Researcher: The target is a gamma-glutamylcyclotransferase family protein from Chlorobiales.

Target sequence: MMEKKSHLVFVYGTLMHGYHNHVLLEDAVFLGEAETVEKYRLTYTFFPMLTEPPEVHVKGELYQVDDEALANLDILEDIPHLYQRKKIPIQINQEKHLAWVYVYTTGEGLYEIPTGNYRDVRPRNFS

Starting minibinder: MANETKEERKKRLLEDVVKLREKFKKVLIEAIEIAKKELGVEDDIDYSELNLGRLTGTFIALLKKMKNKEAKERLLRMVEEDPDVKHYLKQKA

The predicted pose of the binder on its target:
């Protein structure tokens, strides 16, 4: 019998509550709204991109997932081609947690997200 | 889960994402070739061998070089409004 491992994952884009990919976290334990302890650059084109250099605290959500959920997230994020995973300090209510974060490595997006919060991005298809 | 287990549904979702990723890559290659023509850029790169991350990065880099804002916006919309790209981004989004 294999032991199931637990991982902390911080998500700041389309895996958050209310977005389509959240279905991959439906069995995960939601730990709370969170933000990065350090500052990063947050941009987007097609999808959000967390990169260097430090500019904003990135806002998002922290989850506890098992190995299977983590593997599914890696498939979605096209590891290692589109994103890479890094352990980054994340904070909830001033408590720090070391969590996996999907970091973009092949550039940056066209549009800045100066609030650090992907929820502030307006859809391009305005009606 | 009407005749599918949760695990089967997740597997189908991920299989669809992988298939749609390949369609997204084809649309990006077309957009890159248009951007290169607009910029007068020539290279020997076989874009069909690049992964989505490299294609996305290349496309964005080319768009950042374009001075014609209307042409830039048209290329961005061409990619974003492609039915397969919209489907992929909705599933990934």
């Amino acid at each position: 019998m294999m032991e199931k491992k637990s991982h902390l994952v911080f998500v700041y884009g389309t895996l958050m509550h209310g977005y389509h990919n959240h279905v991959l976290l439906e069995d995960a334990v939601f730990l709370g709204e969170a933000e990065t302890v350090e500052k990063y650059r947050l941009t987007y084109t097609f999808f959000p991109m967390l990169t260097e250099p430090p500019e904003v605290h990135v806002k998002g959500e922290l989850y506890q997932v098992d190995d299977e959920a983590l593997a599914n997230l890696d498939i979605l994020e096209d590891i290692p081609h589109l994103y890479q995973r890094k352990k980054i300090p994340i904070q909830i209510n001033q408590e720090k947690h070391l969590a996996w974060v999907y970091v973009y490595t092949t550039g940056e997006g066209l549009y800045e997200i100066p609030t650090g919060n992907y929820r502030d991005v307006r859809p391009r298809n305005f009606s | 889960m009407a005749n599918e287990t949760k695990e089967e549904r997740k597997k189908r979702l991920l299989e669809d994402v992988v298939k749609l990723r390949e369609k997204f890559k084809k649309v990006l290659i077309e957009a890159i070739e248009i951007a290169k023509k607009e910029l007068g850029v020539e290279d020997d790169i076989d874009y069909s061998e690049l992964n989505l991350g490299r294609l996305t990065g290349t496309f964005i880099a080319l768009l950042k070089k374009m001075k014609n804002k209307e042409a830039k916006e048209r290329l961005l919309r061409m990619v974003e409004e492609d039915p397969d790209v919209k489907h992929y981004l909705k599933q990934k989004a």

Modeller: All structures and effects here come from computation, not from experiment.

Researcher: Binder L14 rests against target L24, N72, I75 and L76, while binder E80 touches target F46 and salt-bridges R124. What's the predicted effect of L14→F/E80→H on binding?

Modeller: Negative. F14 loses target L76, and H80 gives up the bridge and only grazes F46. The rings may fit poorly, though either substitution could be responsible.

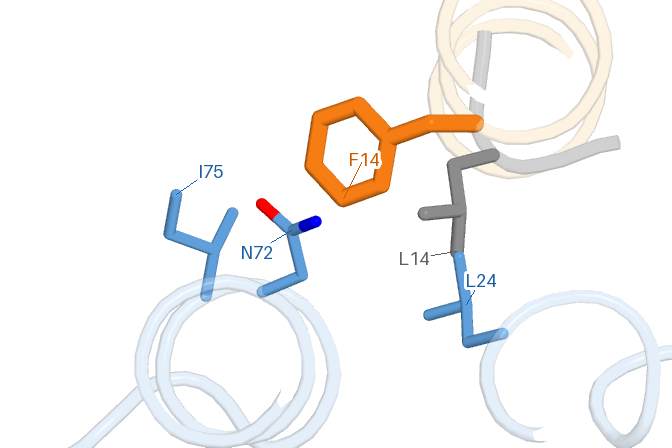
L14→F near target L24, N72 and I75, with the old side chain gray, the new one orange and target residues blue. In every panel, a dashed line is a polar contact in that particular model; the discussion ignores those that don't recur across predictions.

Researcher: Binder L89 touches target F46, and binder K92 hydrogen-bonds to target T14 and L76 and salt-bridges E77. Does L89→M/K92→P leave binding unchanged?

Modeller: Yes, about unchanged in the prediction. M89 keeps F46, while P92 makes no lasting contact, suggesting those tail interactions are dispensable.

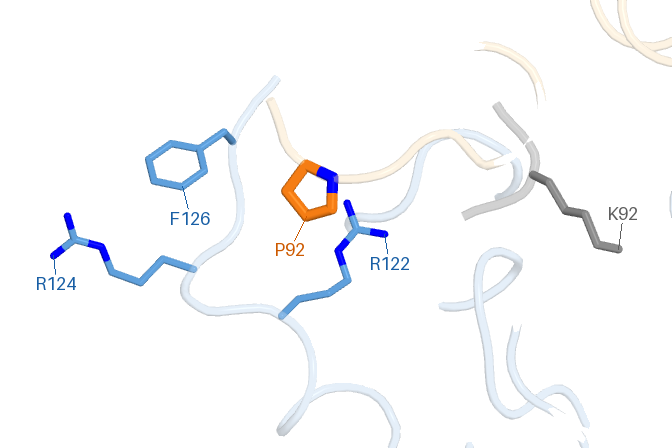
K92→P with target R122, R124 and F126.

Researcher: Binder E7 sits near the like-charged target E68, and binder F24 lies against target F46. Does E7→S/F24→H gain or lose affinity?

Modeller: It loses predicted affinity. Neither new residue holds a contact. Losing the aromatic packing probably outweighs any relief from charge repulsion.

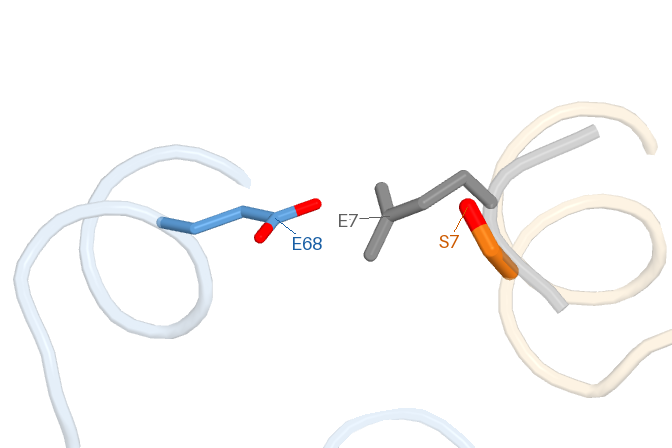
E7→S with target E68.

Researcher: Binder K10 pairs with target D27, and binder E80 with target R124. Does K10→Y/E80→Q improve binding?

Modeller: No, modelled binding stays about the same. Y10 meets target V23 and L24 and hydrogen-bonds to the V23 backbone, while Q80 keeps target F46. The new contacts may offset the lost bridges.

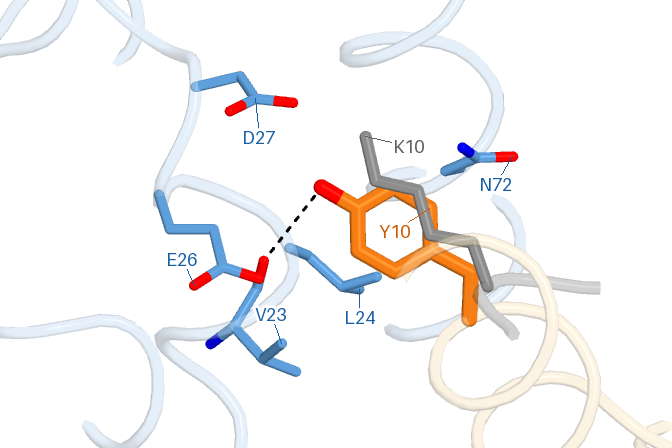
K10→Y with target V23, L24 and D27.

Researcher: Binder K6 salt-bridges target D27, and binder A93 brushes target T14 and Y19. Is K6→R/A93→N a gain or a loss?

Modeller: A predicted gain, making this the best design so far. R6 bridges target E26 and D27, plausibly helped by arginine's broad charged group. N93 touches target T14 and R122 and hydrogen-bonds to Y118 and the F46 backbone. Either could explain the gain, and both carry forward.

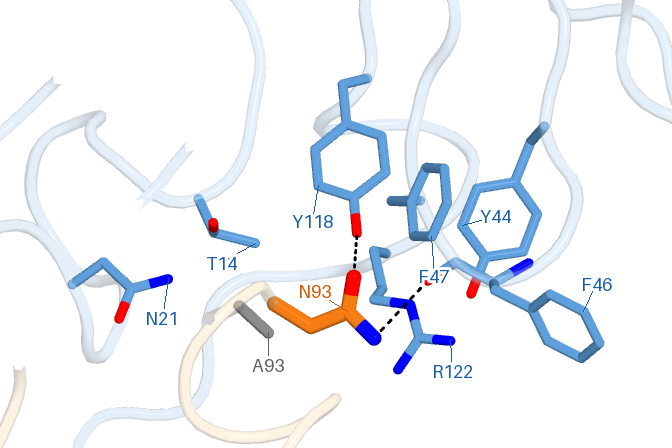
A93→N with target T14, F46, Y118 and R122.

Researcher: Binder L14 sits among target L24, N72, I75 and L76, and the binder's own L76 touches target F46 and L110. What happens with L14→R/L76→F?

Modeller: Predicted binding drops sharply, and the pose shifts. R14 retains only N72, although F76 adds target T45 and Y111. A charge in that greasy patch is a likely cost, but the larger ring may contribute.

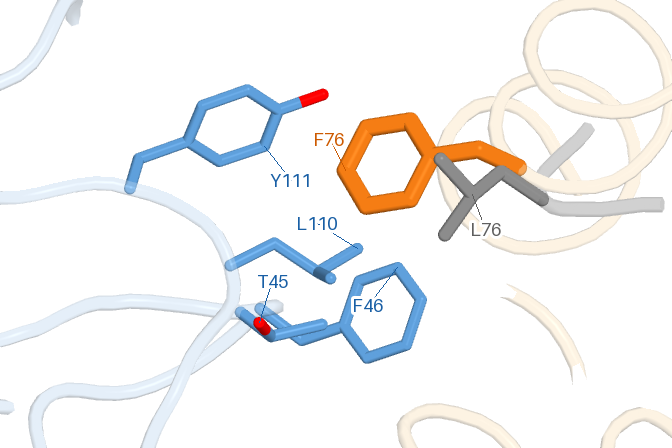
L76→F with target T45, F46, L110 and Y111.

Researcher: Binder R21 salt-bridges target D78 and hydrogen-bonds to the I75 backbone. Binder G53's backbone bonds to target T106. What's the effect of R21→V/G53→V?

Modeller: Neutral, as computed. The binder repositions, with V21 skimming target L76 and V53 against target F47 and Y104. New packing may balance the lost polar contacts.

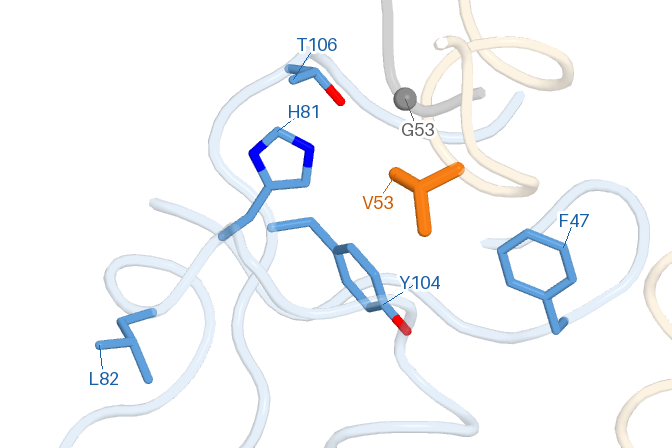
G53→V with target F47, Y104 and T106.

Researcher: Binder T56 touches target F46 and F47, and binder I60 touches target T45, G109 and L110. Does T56→V/I60→S leave binding unchanged?

Modeller: No, predicted binding goes up, and this becomes the best design so far. V56 rests on F47, while S60 hydrogen-bonds to T45 and touches G109. Binder G53 and G57 gain backbone hydrogen bonds to target H81 and Y104 respectively, so helix 2 may be seating more closely.

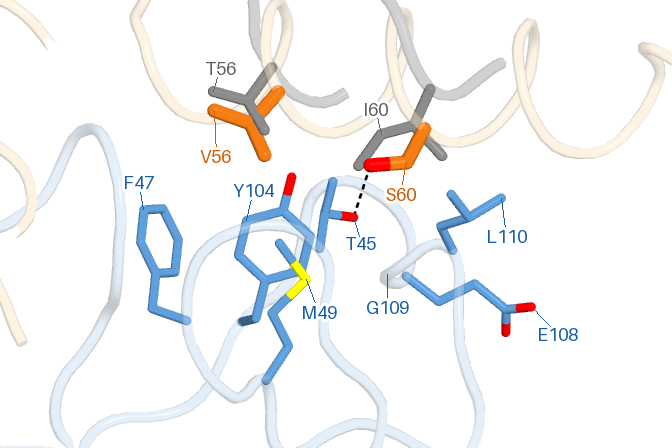
T56→V/I60→S with target T45, F47, Y104 and G109.

Researcher: Binder K64 salt-bridges target E108 near the like-charged R41. Both it and binder L76 touch target L110. Does K64→L/L76→Y gain or lose affinity?

Modeller: It loses modelled affinity. Both keep L110, and Y76 adds target Y111 and F46, hydrogen-bonding to the latter's backbone. The missing bridge could matter, or the ring may unsettle helix 2, which loses its backbone bond to target H81.

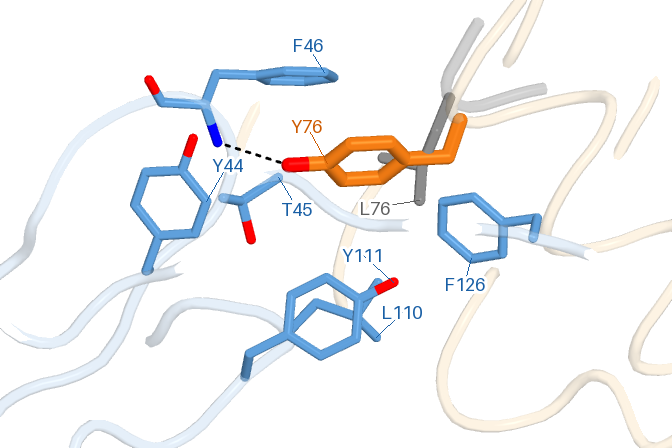
L76→Y with target F46, L110 and Y111.

Researcher: Binder N51, in a loop, touches target H81, while binder E73 currently has no stable partner. Does N51→S/E73→L improve binding?

Modeller: Yes, computed binding goes up, so this mutant is now the best design so far. S51 only grazes H81, and L73 hardly reaches target F126, which explains little. The benefit may be indirect, as binder V17, R21 and V56 gain packing against target D78, H81 and F46 respectively.

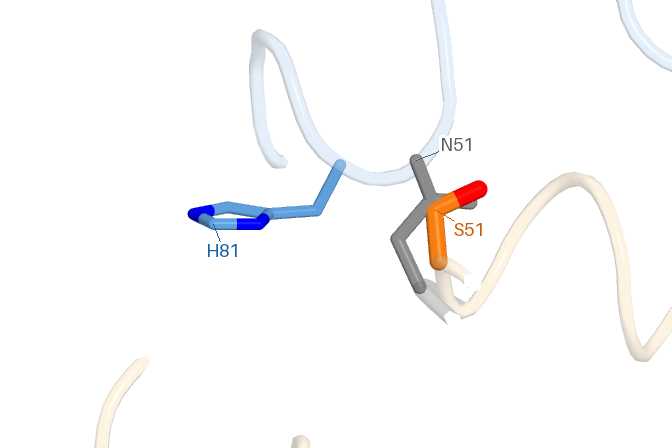
N51→S with target H81.

Researcher: Binder G53's backbone now hydrogen-bonds to target H81, Y104 and T106, and binder V56 lies on target F46 and F47. Is G53→N/V56→W a gain or a loss?

Modeller: A large predicted loss. N53 bonds to Y104 and T106 but loses the backbone bond to H81. W56 reaches target T45, M49 and Y104 but leaves F47, and binder F59 comes off target F46. The added bulk probably disturbs how helix 2 sits.

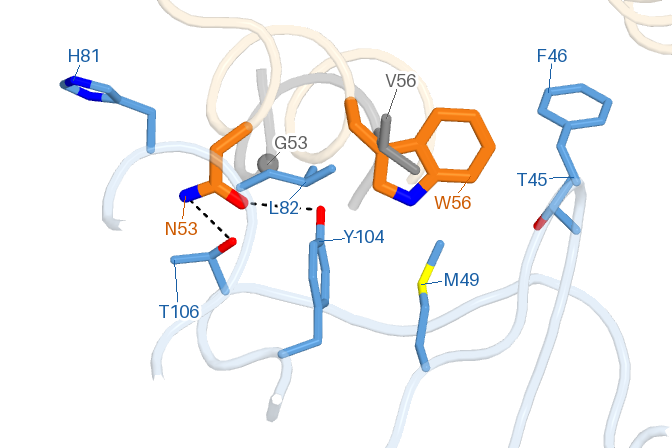
G53→N/V56→W with target F46, M49, H81, Y104 and T106.

Researcher: Binder L13 lightly contacts target N21, V23 and L76, and binder V56 sits on target F46 and F47. What happens with L13→K/V56→K?

Modeller: Binding is expected to fall steeply. K13 hydrogen-bonds to target N21 and the H20 backbone, while K56 stays against the phenylalanines. Burying a charge there is the likelier problem, though it isn't isolated.

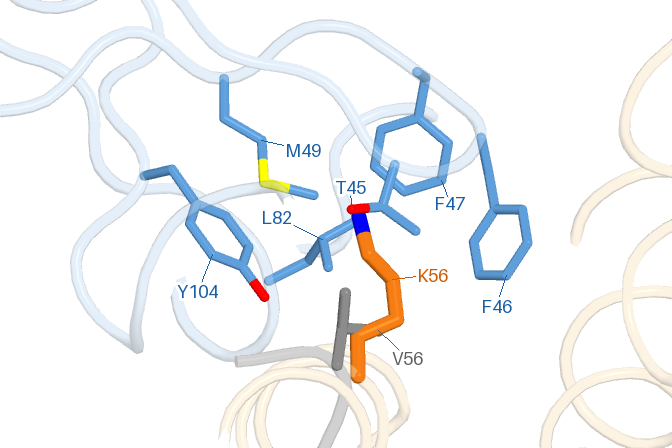
V56→K with target F46 and F47.

Researcher: On helix 3, binder K72 just reaches target L110, and binder E81 touches target F126. What's the effect of K72→L/E81→L?

Modeller: Neutral, by prediction. L72 settles against L110 and L81 keeps F126. Extra hydrophobicity at these positions apparently adds little.

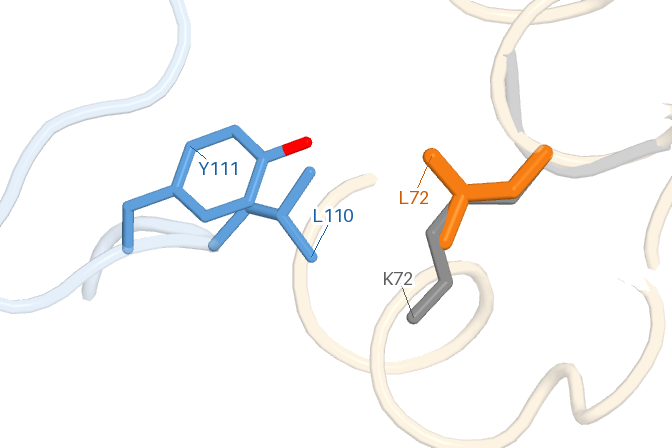
K72→L with target L110 and Y111.

Researcher: Binder G53 bonds to target H81, Y104 and T106, and binder K64 pairs with target E108 and touches L110. Does G53→Q/K64→D leave binding unchanged?

Modeller: No, predicted binding goes far down. Q53 trades those bonds for one to the target E77 backbone and packing against Y104. D64 keeps L110 but loses the bridge. Crowding at 53 and an acid near E108 could both hurt.

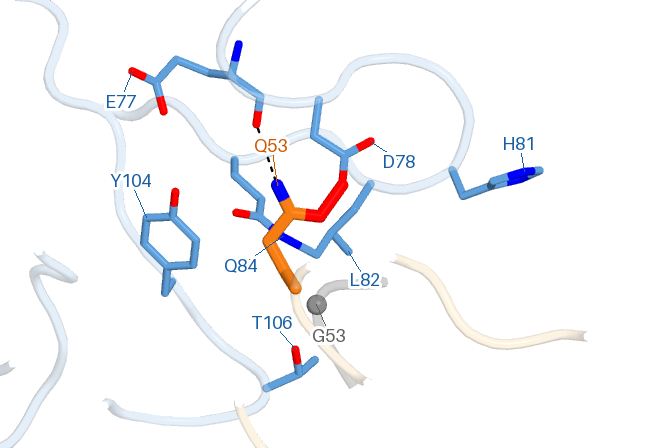
G53→Q with target E77, H81, Y104 and T106.

Researcher: Binder R6 touches target V23 and bridges E26 and D27, while binder L13 skims target N21, V23 and L76. Does R6→F/L13→I gain or lose affinity?

Modeller: Neither; computed affinity is about unchanged. F6 lies against V23 and E26, and I13 remains loosely engaged. The bridges from position 6 seem replaceable.

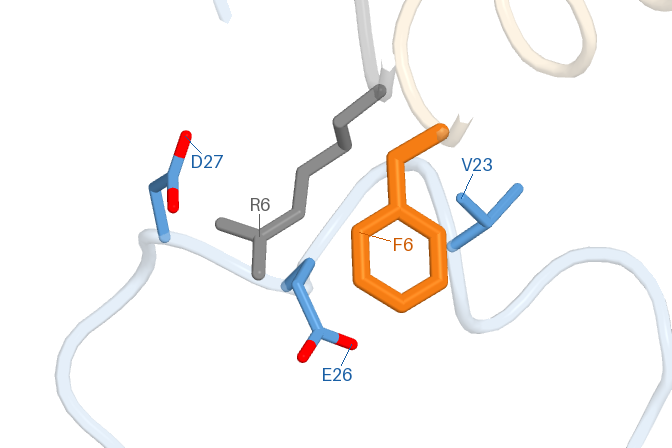
R6→F with target V23, E26 and D27.

Researcher: Binder K10 touches target V23 and L24 and bridges D27, while binder N93 no longer holds a contact. Does K10→R/N93→Q improve binding?

Modeller: No, predicted binding stays about the same. R10 keeps those contacts and adds a hydrogen bond to the V23 backbone, and Q93 stays free. Both substitutions conserve the chemistry, which may be why little changes.

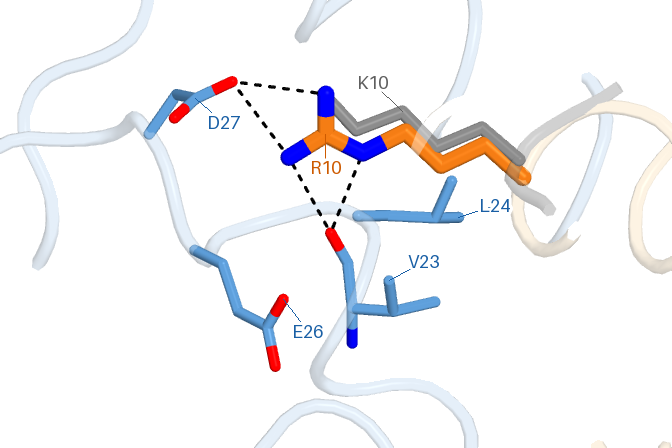
K10→R with target V23, L24 and D27.

Researcher: Binder K10 bridges target D27, and binder E80 bridges target R124 while touching F46 and F126. Is K10→R/E80→Y a gain or a loss?

Modeller: A loss, as modelled. R10 keeps its bridge, whereas Y80 holds the phenylalanines but loses R124. Since K10→R was tolerated earlier, suspicion falls on Y80. Glutamine also lost that bridge in a neutral mutant, so ring shape may matter as well as charge.

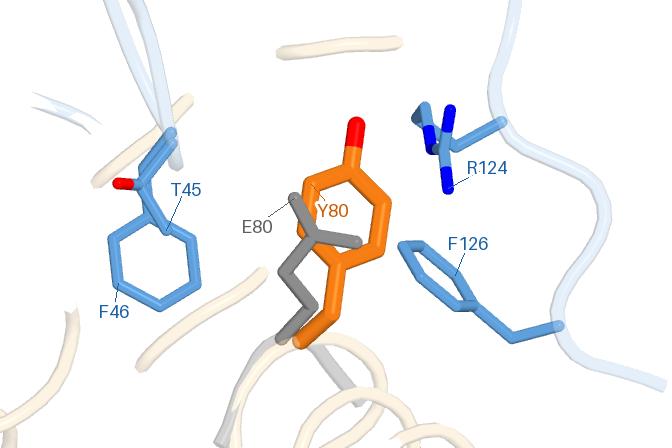
E80→Y with target F46, R124 and F126.

Researcher: Binder S60 hydrogen-bonds to target T45 and touches G109 and L110, while binder Q91 brushes target H20. What happens with S60→I/Q91→L?

Modeller: Predicted binding falls a long way. I60 contacts target T45, E108, G109 and L110 without the hydrogen bond, and L91's backbone bonds to target N21. With the earlier gain, this suggests a small polar residue suits position 60, though neither mutant changes it alone.

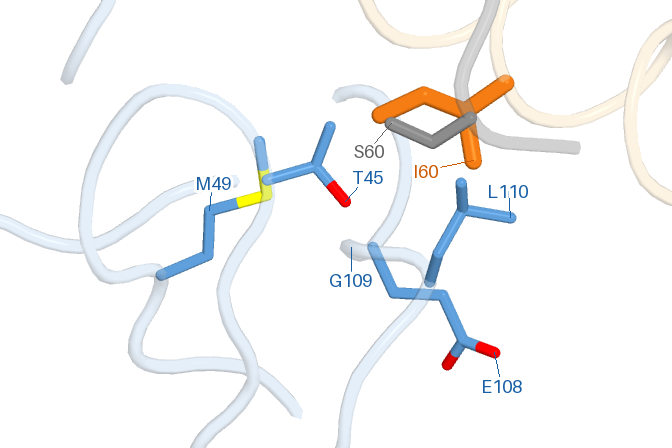
S60→I with target T45, E108, G109 and L110.

Researcher: Which design is best overall?

Modeller: The one carrying K6→R/N51→S/T56→V/I60→S/E73→L/A93→N, which is predicted to bind far better than the start, with a confidently modelled interface.

Its sequence: MANETREERKKRLLEDVVKLREKFKKVLIEAIEIAKKELGVEDDIDYSELSLGRLVGTFSALLKKMKNKEAKLRLLRMVEEDPDVKHYLKQKN

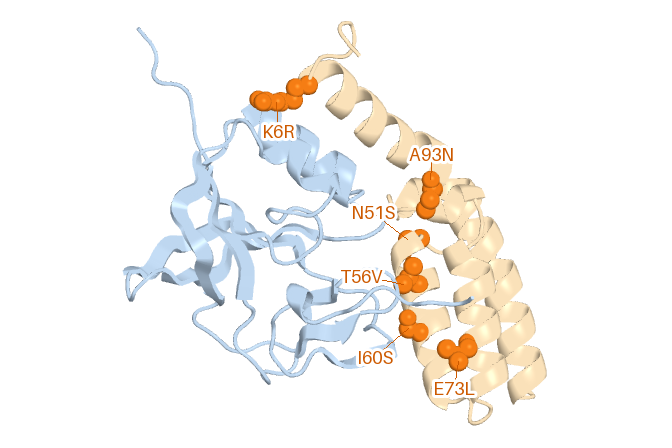
The final complex, with the target pale blue, the binder pale orange and side chains that differ from the start as orange spheres.

Researcher: What does this target want from a binder?

Modeller: The predictions favor a hydrophobic surround for target F46 and F47, supplied by binder F24, L28, V56, F59, V79 and L89. Along helix 2 they favor small residues: G53 for backbone bonds to target H81, Y104 and T106, a compact nonpolar V56, and S60 to hydrogen-bond with target T45. Leucines suit binder position 14, against target L24, I75 and L76, and binder position 76, against target L110 and Y111.

They also favor keeping binder K64 opposite target E108 and binder E80 opposite target R124, whereas the bridges from binder positions 6, 10 and 21 look more negotiable. Because substitutions come in pairs, individual blame is inferred, but the predictions discourage positive charge at binder 14 or 56, histidine at 24, amides at 53, bulk at 56 or 60, an acid at 64, and aromatic rings at 14, 76 or 80.